Client: My target is a DUF4886 domain-containing protein from Verrucomicrobiales, possibly just one domain of it: MKKYLLIIFHLCLLSNVAVAEEKTRILFVGNSYTGQVRGAVTKLFAASPEGKSTELEFVTPGGKTLAFHLANEATTKKIKEGNWDFVVLQDQSQTPAVFPKKFEEAAVKLDKLIDASGAKTVFYQTWGRRDGDKANPKLFPTYESMQKKLSKSYLSAAKRCKARLAPVGDTWSLVRKENPKLGRELYRKDGSHPSAKGAYLAACVFYATIFEKSPGKVGFAGGLSEDERRVVSEALKKTL

My starting nanobody is: EVQLVESGGGLVQAGGSLRLSCVASGIISSLISTAWYRQPPGNERDWVATILDDFTKYADSVKGRFTVSRDNAKNTLYLQMNSLEPEDTATYYCWDDDNAIWGQGTLVTVSS

A model of the two together, with the target as the first chain:
Amino acid sequence: MKKYLLIIFHLCLLSNVAVAEEKTRILFVGNSYTGQVRGAVTKLFAASPEGKSTELEFVTPGGKTLAFHLANEATTKKIKEGNWDFVVLQDQSQTPAVFPKKFEEAAVKLDKLIDASGAKTVFYQTWGRRDGDKANPKLFPTYESMQKKLSKSYLSAAKRCKARLAPVGDTWSLVRKENPKLGRELYRKDGSHPSAKGAYLAACVFYATIFEKSPGKVGFAGGLSEDERRVVSEALKKTL
Amino acid sequence: EVQLVESGGGLVQAGGSLRLSCVASGIISSLISTAWYRQPPGNERDWVATILDDFTKYADSVKGRFTVSRDNAKNTLYLQMNSLEPEDTATYYCWDDDNAIWGQGTLVTVSS
């Protein structure tokens, strides 16, 4: 429900009601994969017409799962009481691939809390390990094997919840295919966490998912060259 | 800076038991995603077991004989190895996926 309706003139029959522009309120719930893109999301949104009118908050305890957040009173209270327009959900990087049922159960329950609060759920589809998952090498010996499972799990949850999907993982996959050098540079040295370039890609996907518009040319480049930004932009067009 | 140090290896008779430890030092935020590997003499490293949060998974060759655990208060991973066989002879490594680092290894020799 809108917080207010401003009526500027009570006695003027020709007056239109001037309504102050509502800021879009967005809560991000995840872990380091969310926390480490926070800077890029904040800068991209601030540099963009639609993004200037947003309030962003982040709950990103390191390594935690959506099941942890579901059981965490501080997180669930923040969801219920924060008057959000969107709540972005990201599970621990391996959980949607290795334990898809555990992921989906937590995702659906959190979606119900978000829906009851009047907000819209956005599922943050994450990317696979650069060179496969060394913690689960039989299951995910390659990036492609891991990404396929991550993408499937997040899509399933988004469909079940009738929620938006932010296809960061699928966009990441296309960049790896179309420009392998840039694709490897999306990662920090650990082959898992996002570099500044990876965070830029994620920010662009969130922008397009939430505002249903390309971010266009903005004053934030995320350390990418013009050619690299073009590769990201073209990949984004194909995954939306 | 994060380092992993394995210990507890040694010589043991077939059918015996050993408990390996992997102590993490430095600034550690979590040990959520970790694994044990082993490298038999003259071979590549083979995956043994994984801890992901409170879930565990094991290679078929060690199921029912090996148990992994984690003590977050001590920043330590454990590998309990029971009913050891000569084929378990290897250098055992821990892998911390959160930091993408290996330990230096500890040698286990199982004599017949």

What is the site like?

Consultant: It is mostly loops, with some helix. The target offers nonpolar Val98 and Phe99, polar Thr65 and Gln94, charged Lys102, Arg129, Asp133 and Asp190, and accessible backbone at Lys134 and Ala135. Numbering is sequential along each chain, not by an antibody scheme. All structures and changes in binding here are computed rather than measured.

Client: Does S33L+D53R give better affinity than the start?

Consultant: No, poorer predicted affinity. In the binder's CDR1 loop, leucine removes the Ser33 hydroxyl that hydrogen-bonds to target Gln94. In CDR2, Asp53, which grazes target Thr65, reverses charge. Either could hurt, and the mutant has no reliable pose.

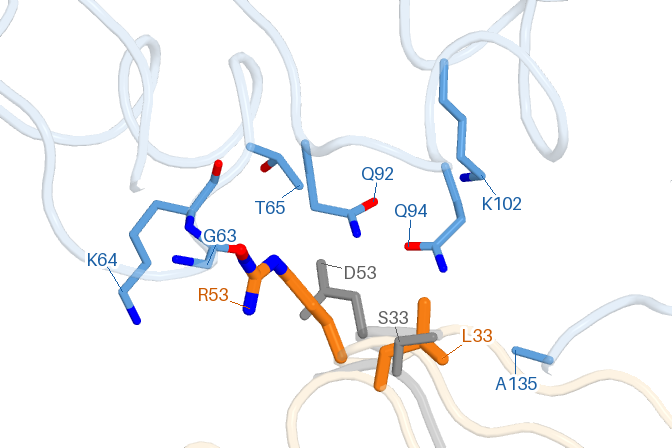
S33L and D53R near target Thr65, Gln94 and Lys102, with old side chains gray, new ones orange and target residues blue. These views use one predicted model apiece and draw its polar contacts as dashes; some don't hold up in repeat predictions, and the text doesn't count them.

Client: Judge D97P: does binding drop?

Consultant: Yes, it is predicted to drop. Asp97 in CDR3 hydrogen-bonds to target Gln94 and forms a salt bridge with Arg129, though near like-charged Asp133. The mutant's placement is uncertain, but proline's side chain can make neither bond.

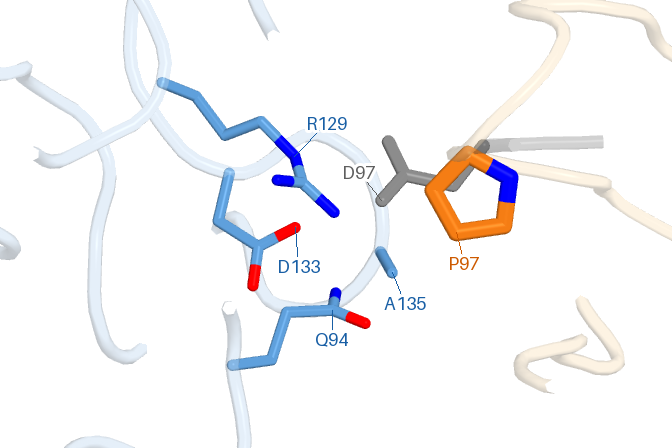
D97P beside target Gln94, Arg129 and Asp133.

Client: True or false: L52E+D98N+A100V would favor binding.

Consultant: False; it is expected to disfavor binding. Binder Leu52 rests against target Gln94, Val98 and Phe99, a largely nonpolar patch where a charge probably fits poorly. Binder Asp98 and Ala100, by target Asp190, change too, and no dependable structure separates the effects.

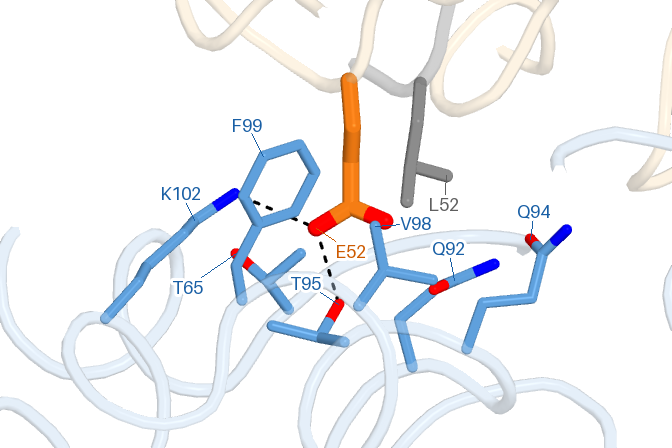
L52E among target Gln94, Val98 and Phe99.

Client: Does L52I+D97K+D98G improve affinity?

Consultant: No, computed affinity is poorer. Binder position 52 stays hydrophobic, but lysine at 97 may repel target Arg129, and glycine may loosen CDR3. Without a trustworthy pose, these remain guesses.

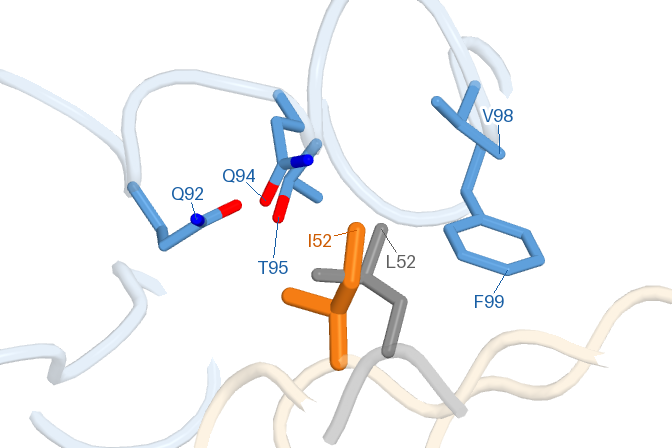
L52I near target Gln92, Val98 and Phe99.

Client: Does binding drop with I32F+L52N+A100Q?

Consultant: Yes, modelled binding drops. Binder Ile32 and Ala100, touching target Gly63 and Asp190 respectively, both grow, while position 52 turns polar. Crowding or lost hydrophobic contact is plausible, but the complex is unresolved.

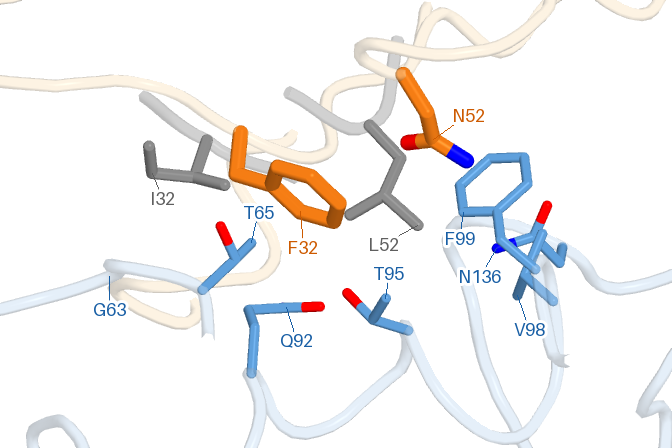
I32F and L52N with target Gly63, Val98 and Phe99.

Client: True or false: I32Q+D97M would help binding.

Consultant: False; predicted binding weakens, with no convincing pose. Glutamine puts a polar group by target Gly63, and methionine cannot reproduce aspartate's bonds to target Gln94 and Arg129.

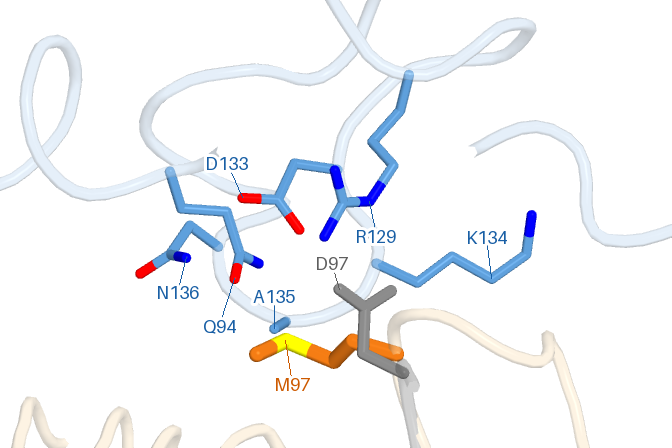
D97M, laid onto the earlier design's pose, near target Gln94 and Arg129.

Client: Does K57R+D97S give better affinity than the start?

Consultant: Yes, better predicted affinity, and both mutations carry forward. Binder Ser97 keeps the hydrogen bond to target Gln94 and bonds to Arg129 through both side chain and backbone. Being neutral, it presumably escapes repulsion from target Asp133. Binder Arg57 retains lysine's contact with target Leu139 but loses Val98 and Phe99. Neither mutation's share is isolated.

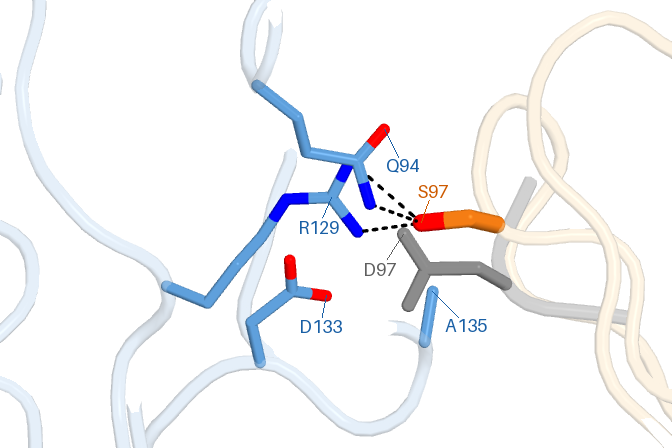
D97S beside target Gln94, Arg129 and Asp133.

Client: Judge S33H+L52Y against this new design: does binding drop?

Consultant: Yes, it is computed to drop. Rings replace the binder's small Ser33 and aliphatic Leu52, which both meet target Gln94. They may be too bulky there, though no reliable structure shows it.

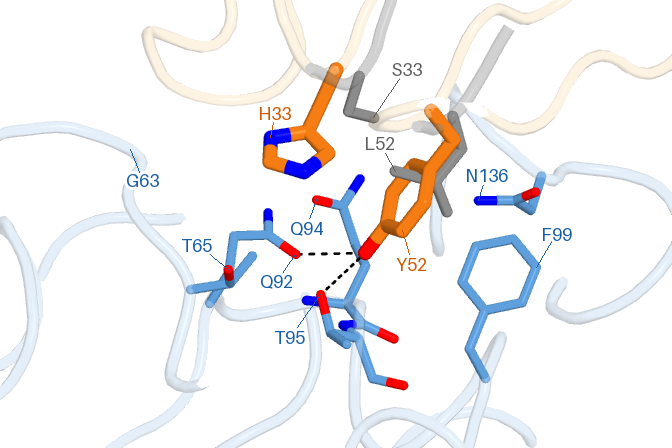
S33H and L52Y around target Gln92, Gln94 and Phe99.

Client: True or false: S33T+W95F+S97D would favor binding.

Consultant: False; it is expected to disfavor binding strongly. The binder adds a methyl by target Gln94, shrinks the ring lying against target Lys134, and restores a negative charge near target Asp133. With the pose uncertain, the large loss cannot be assigned to one mutation.

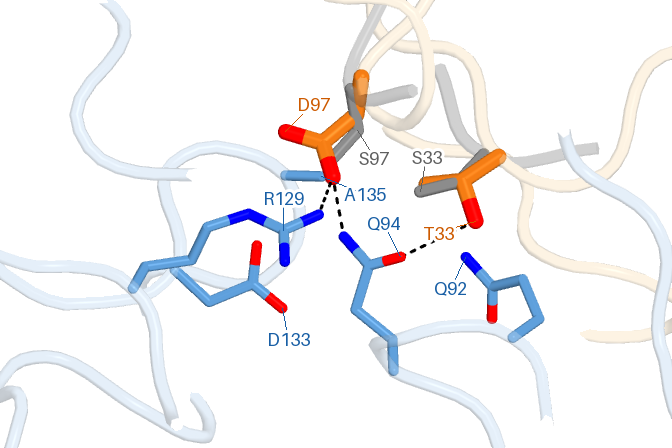
S33T and S97D near target Gln94, Arg129 and Asp133.

Client: Does S29R+S97E improve affinity?

Consultant: No, predicted affinity is far poorer, with no settled pose. Binder Ser29 hydrogen-bonds to the backbone of target Gly62, and Ser97 to target Gln94 and Arg129. Long, charged replacements may overshoot these close partners.

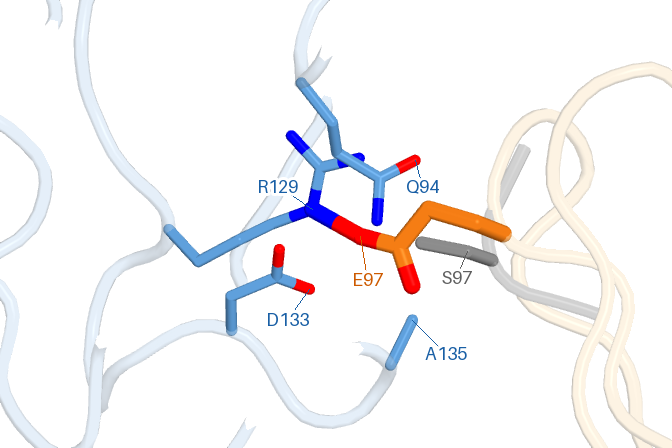
S97E beside target Gln94, Arg129 and Asp133.

Client: Judge L52I alone: does binding drop?

Consultant: No, modelled binding climbs, and the mutation is kept. Binder Ile52 holds on to target Gln94, Val98 and Phe99 and adds Gln92. Elsewhere, binder Trp47 gains a hydrogen bond to the backbone of target Ala135, and binder Asp53 gains one to target Thr65. Branching nearer the backbone apparently seats CDR2 better. Its earlier loss alongside D97K+D98G shows how a combination can hide a useful mutation.

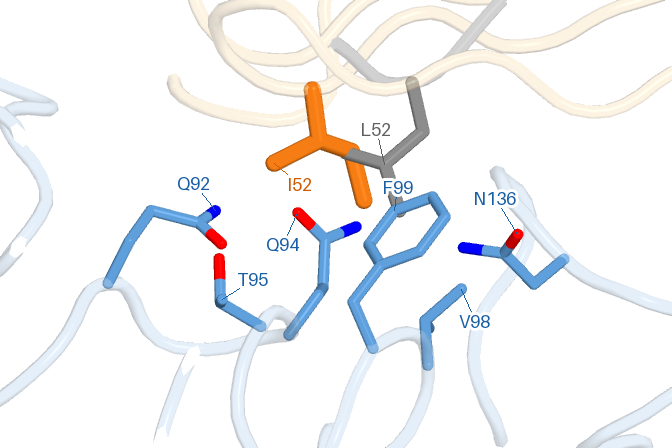
L52I among target Gln92, Gln94, Val98 and Phe99.

Client: True or false: relative to the best design so far, T50S+F55W+R57W would favor binding.

Consultant: False; predicted binding falls sharply. Binder Ser50 preserves threonine's contacts with target Ala135. However, Trp55 keeps only target Phe99, losing Thr95 and Lys102, while Trp57 merely brushes target Asn136, where arginine in the current pose meets Val98, Phe99 and Leu139. The larger rings seem to fit badly.

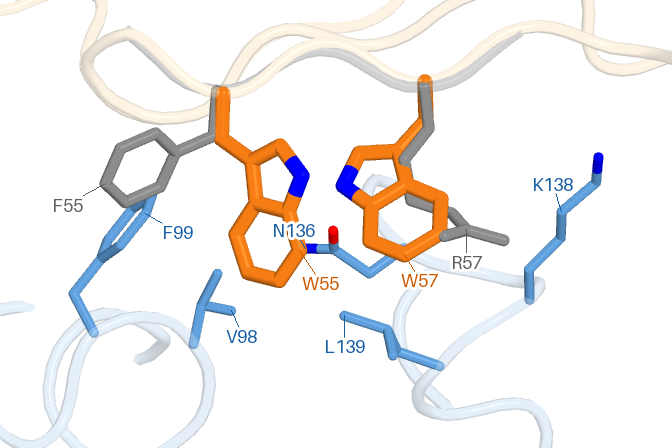
F55W and R57W near target Phe99, Asn136 and Leu139, with the old binder laid onto the new pose.

Client: Does S97N give better affinity?

Consultant: No, poorer computed affinity. Asparagine bonds to target Gln94 and Asp133 and touches Ala135, but only its backbone still bonds to Arg129. Binder Trp95 also loses contact with target Ala135. Serine's compact fit seems worth more than the added contacts.

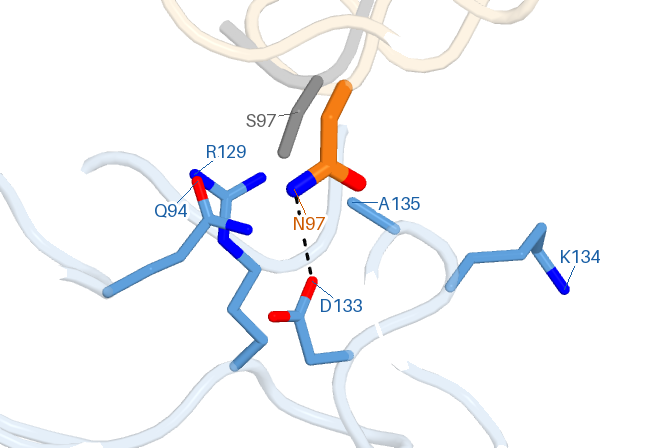
S97N with target Gln94, Arg129, Asp133 and Ala135.

Client: Does binding drop with I32E+A35E?

Consultant: Yes, it is predicted to drop steeply. Binder Ile32 lies against target Gly63 and Lys64, and binder Ala35 against target Ala135. No credible pose emerges, but burying a carboxylate, especially in place of a methyl, is probably costly.

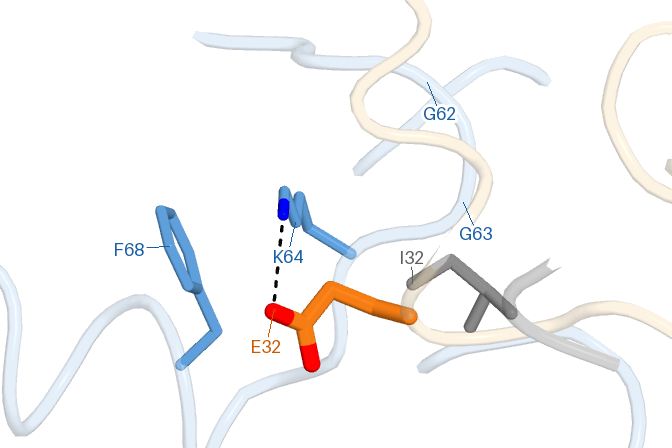
I32E near target Gly62, Gly63 and Lys64.

Client: True or false: I32N+S97D+N99R would favor binding.

Consultant: False; binding is expected to stay about the same, so none is kept. Binder Asn32 gains a hydrogen bond to the backbone of target Gly62. Asp97 recovers its salt bridge with target Arg129, again close to Asp133, and binder Arg99 finds no steady partner. Some packing on target Val98 and Ala135 disappears. Gains and losses may cancel, so aspartate at 97 is tolerable in this setting.

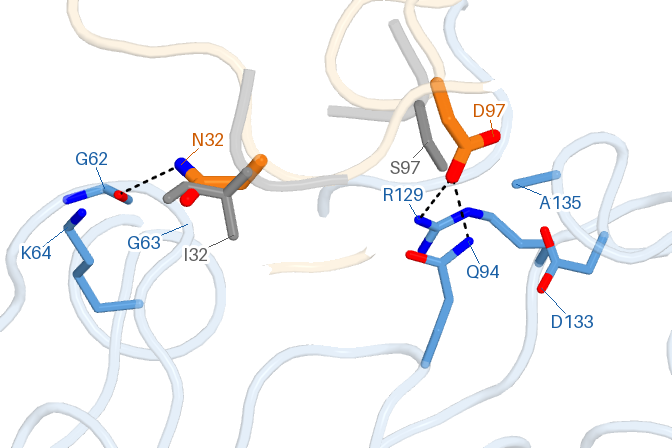
I32N and S97D with target Gly62, Gln94 and Arg129.

Client: Does D53E+F55A give better affinity than the best design so far?

Consultant: Yes, far better predicted affinity, and both carry forward. Binder Glu53 still bonds to target Thr65 and, being a carbon longer, reaches Lys102 for a salt bridge. Binder Ala55 keeps target Phe99 but gives up Thr95 and Lys102. Removing the ring may make room for the bridge, though neither mutation appears alone.

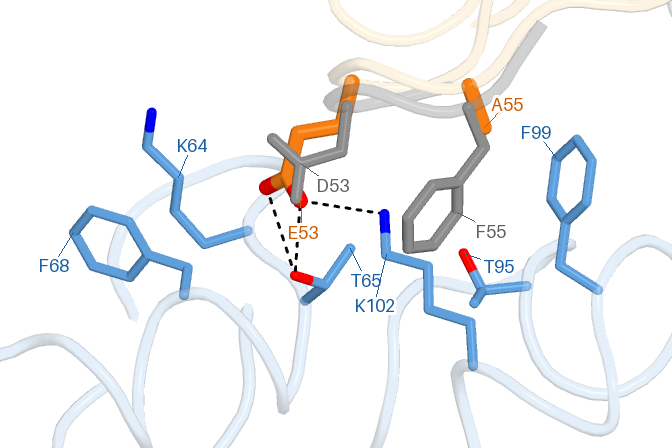
D53E and F55A near target Thr65, Phe99 and Lys102.

Client: Judge T34A+A55S+A100S: does binding drop?

Consultant: No, computed binding climbs, and all three are kept. Binder Ser55 adds a hydrogen bond to target Lys102, and Ser100 adds one to the backbone of target Asp190, each preserving alanine's packing. These hydroxyls plausibly help by bonding with little extra bulk. Binder position 34 has no steady target contact before or after, so contacts cannot explain its role.

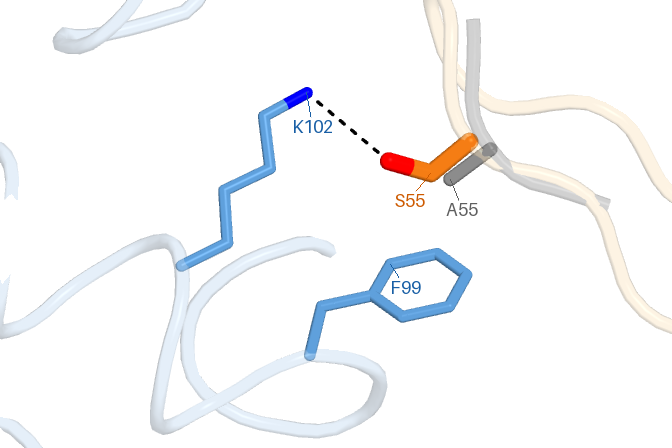
A55S beside target Phe99 and Lys102.

Client: Which design is best overall?

Consultant: The one carrying T34A+L52I+D53E+F55S+K57R+D97S+A100S. It has a confidently modelled interface and is predicted to bind far better than the start: EVQLVESGGGLVQAGGSLRLSCVASGIISSLISAAWYRQPPGNERDWVATIIEDSTRYADSVKGRFTVSRDNAKNTLYLQMNSLEPEDTATYYCWDSDNSIWGQGTLVTVSS

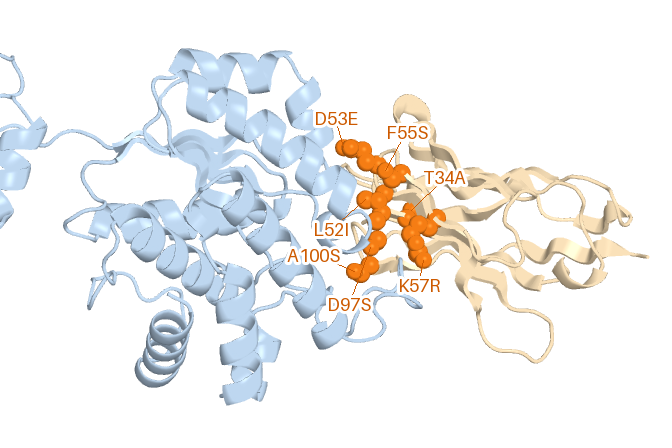
The final complex, with the target pale blue, the binder pale orange and side chains that differ from the start as orange spheres.

Client: So what does this target want from a binder?

Consultant: The predictions favor isoleucine at binder position 52, against target Val98 and Phe99, with polar groups of suitable length around it. That means glutamate at 53 and a small residue such as serine at 55 for target Lys102, serines at 33 and 97 for target Gln94, the latter also holding Arg129, and serine at 100 for target Asp190. Binder Ala35, Tyr37, Trp47, Thr50, Arg57 and Trp95 line the target loop from Lys134 to Leu139.

The predictions disfavor proline or asparagine at binder position 97. Less certainly, because the mutations come in groups, they also disfavor long side chains at 97, polar or aromatic ones at 52, extra bulk at 33, tryptophans at 55 and 57, and glutamates at 32 and 35.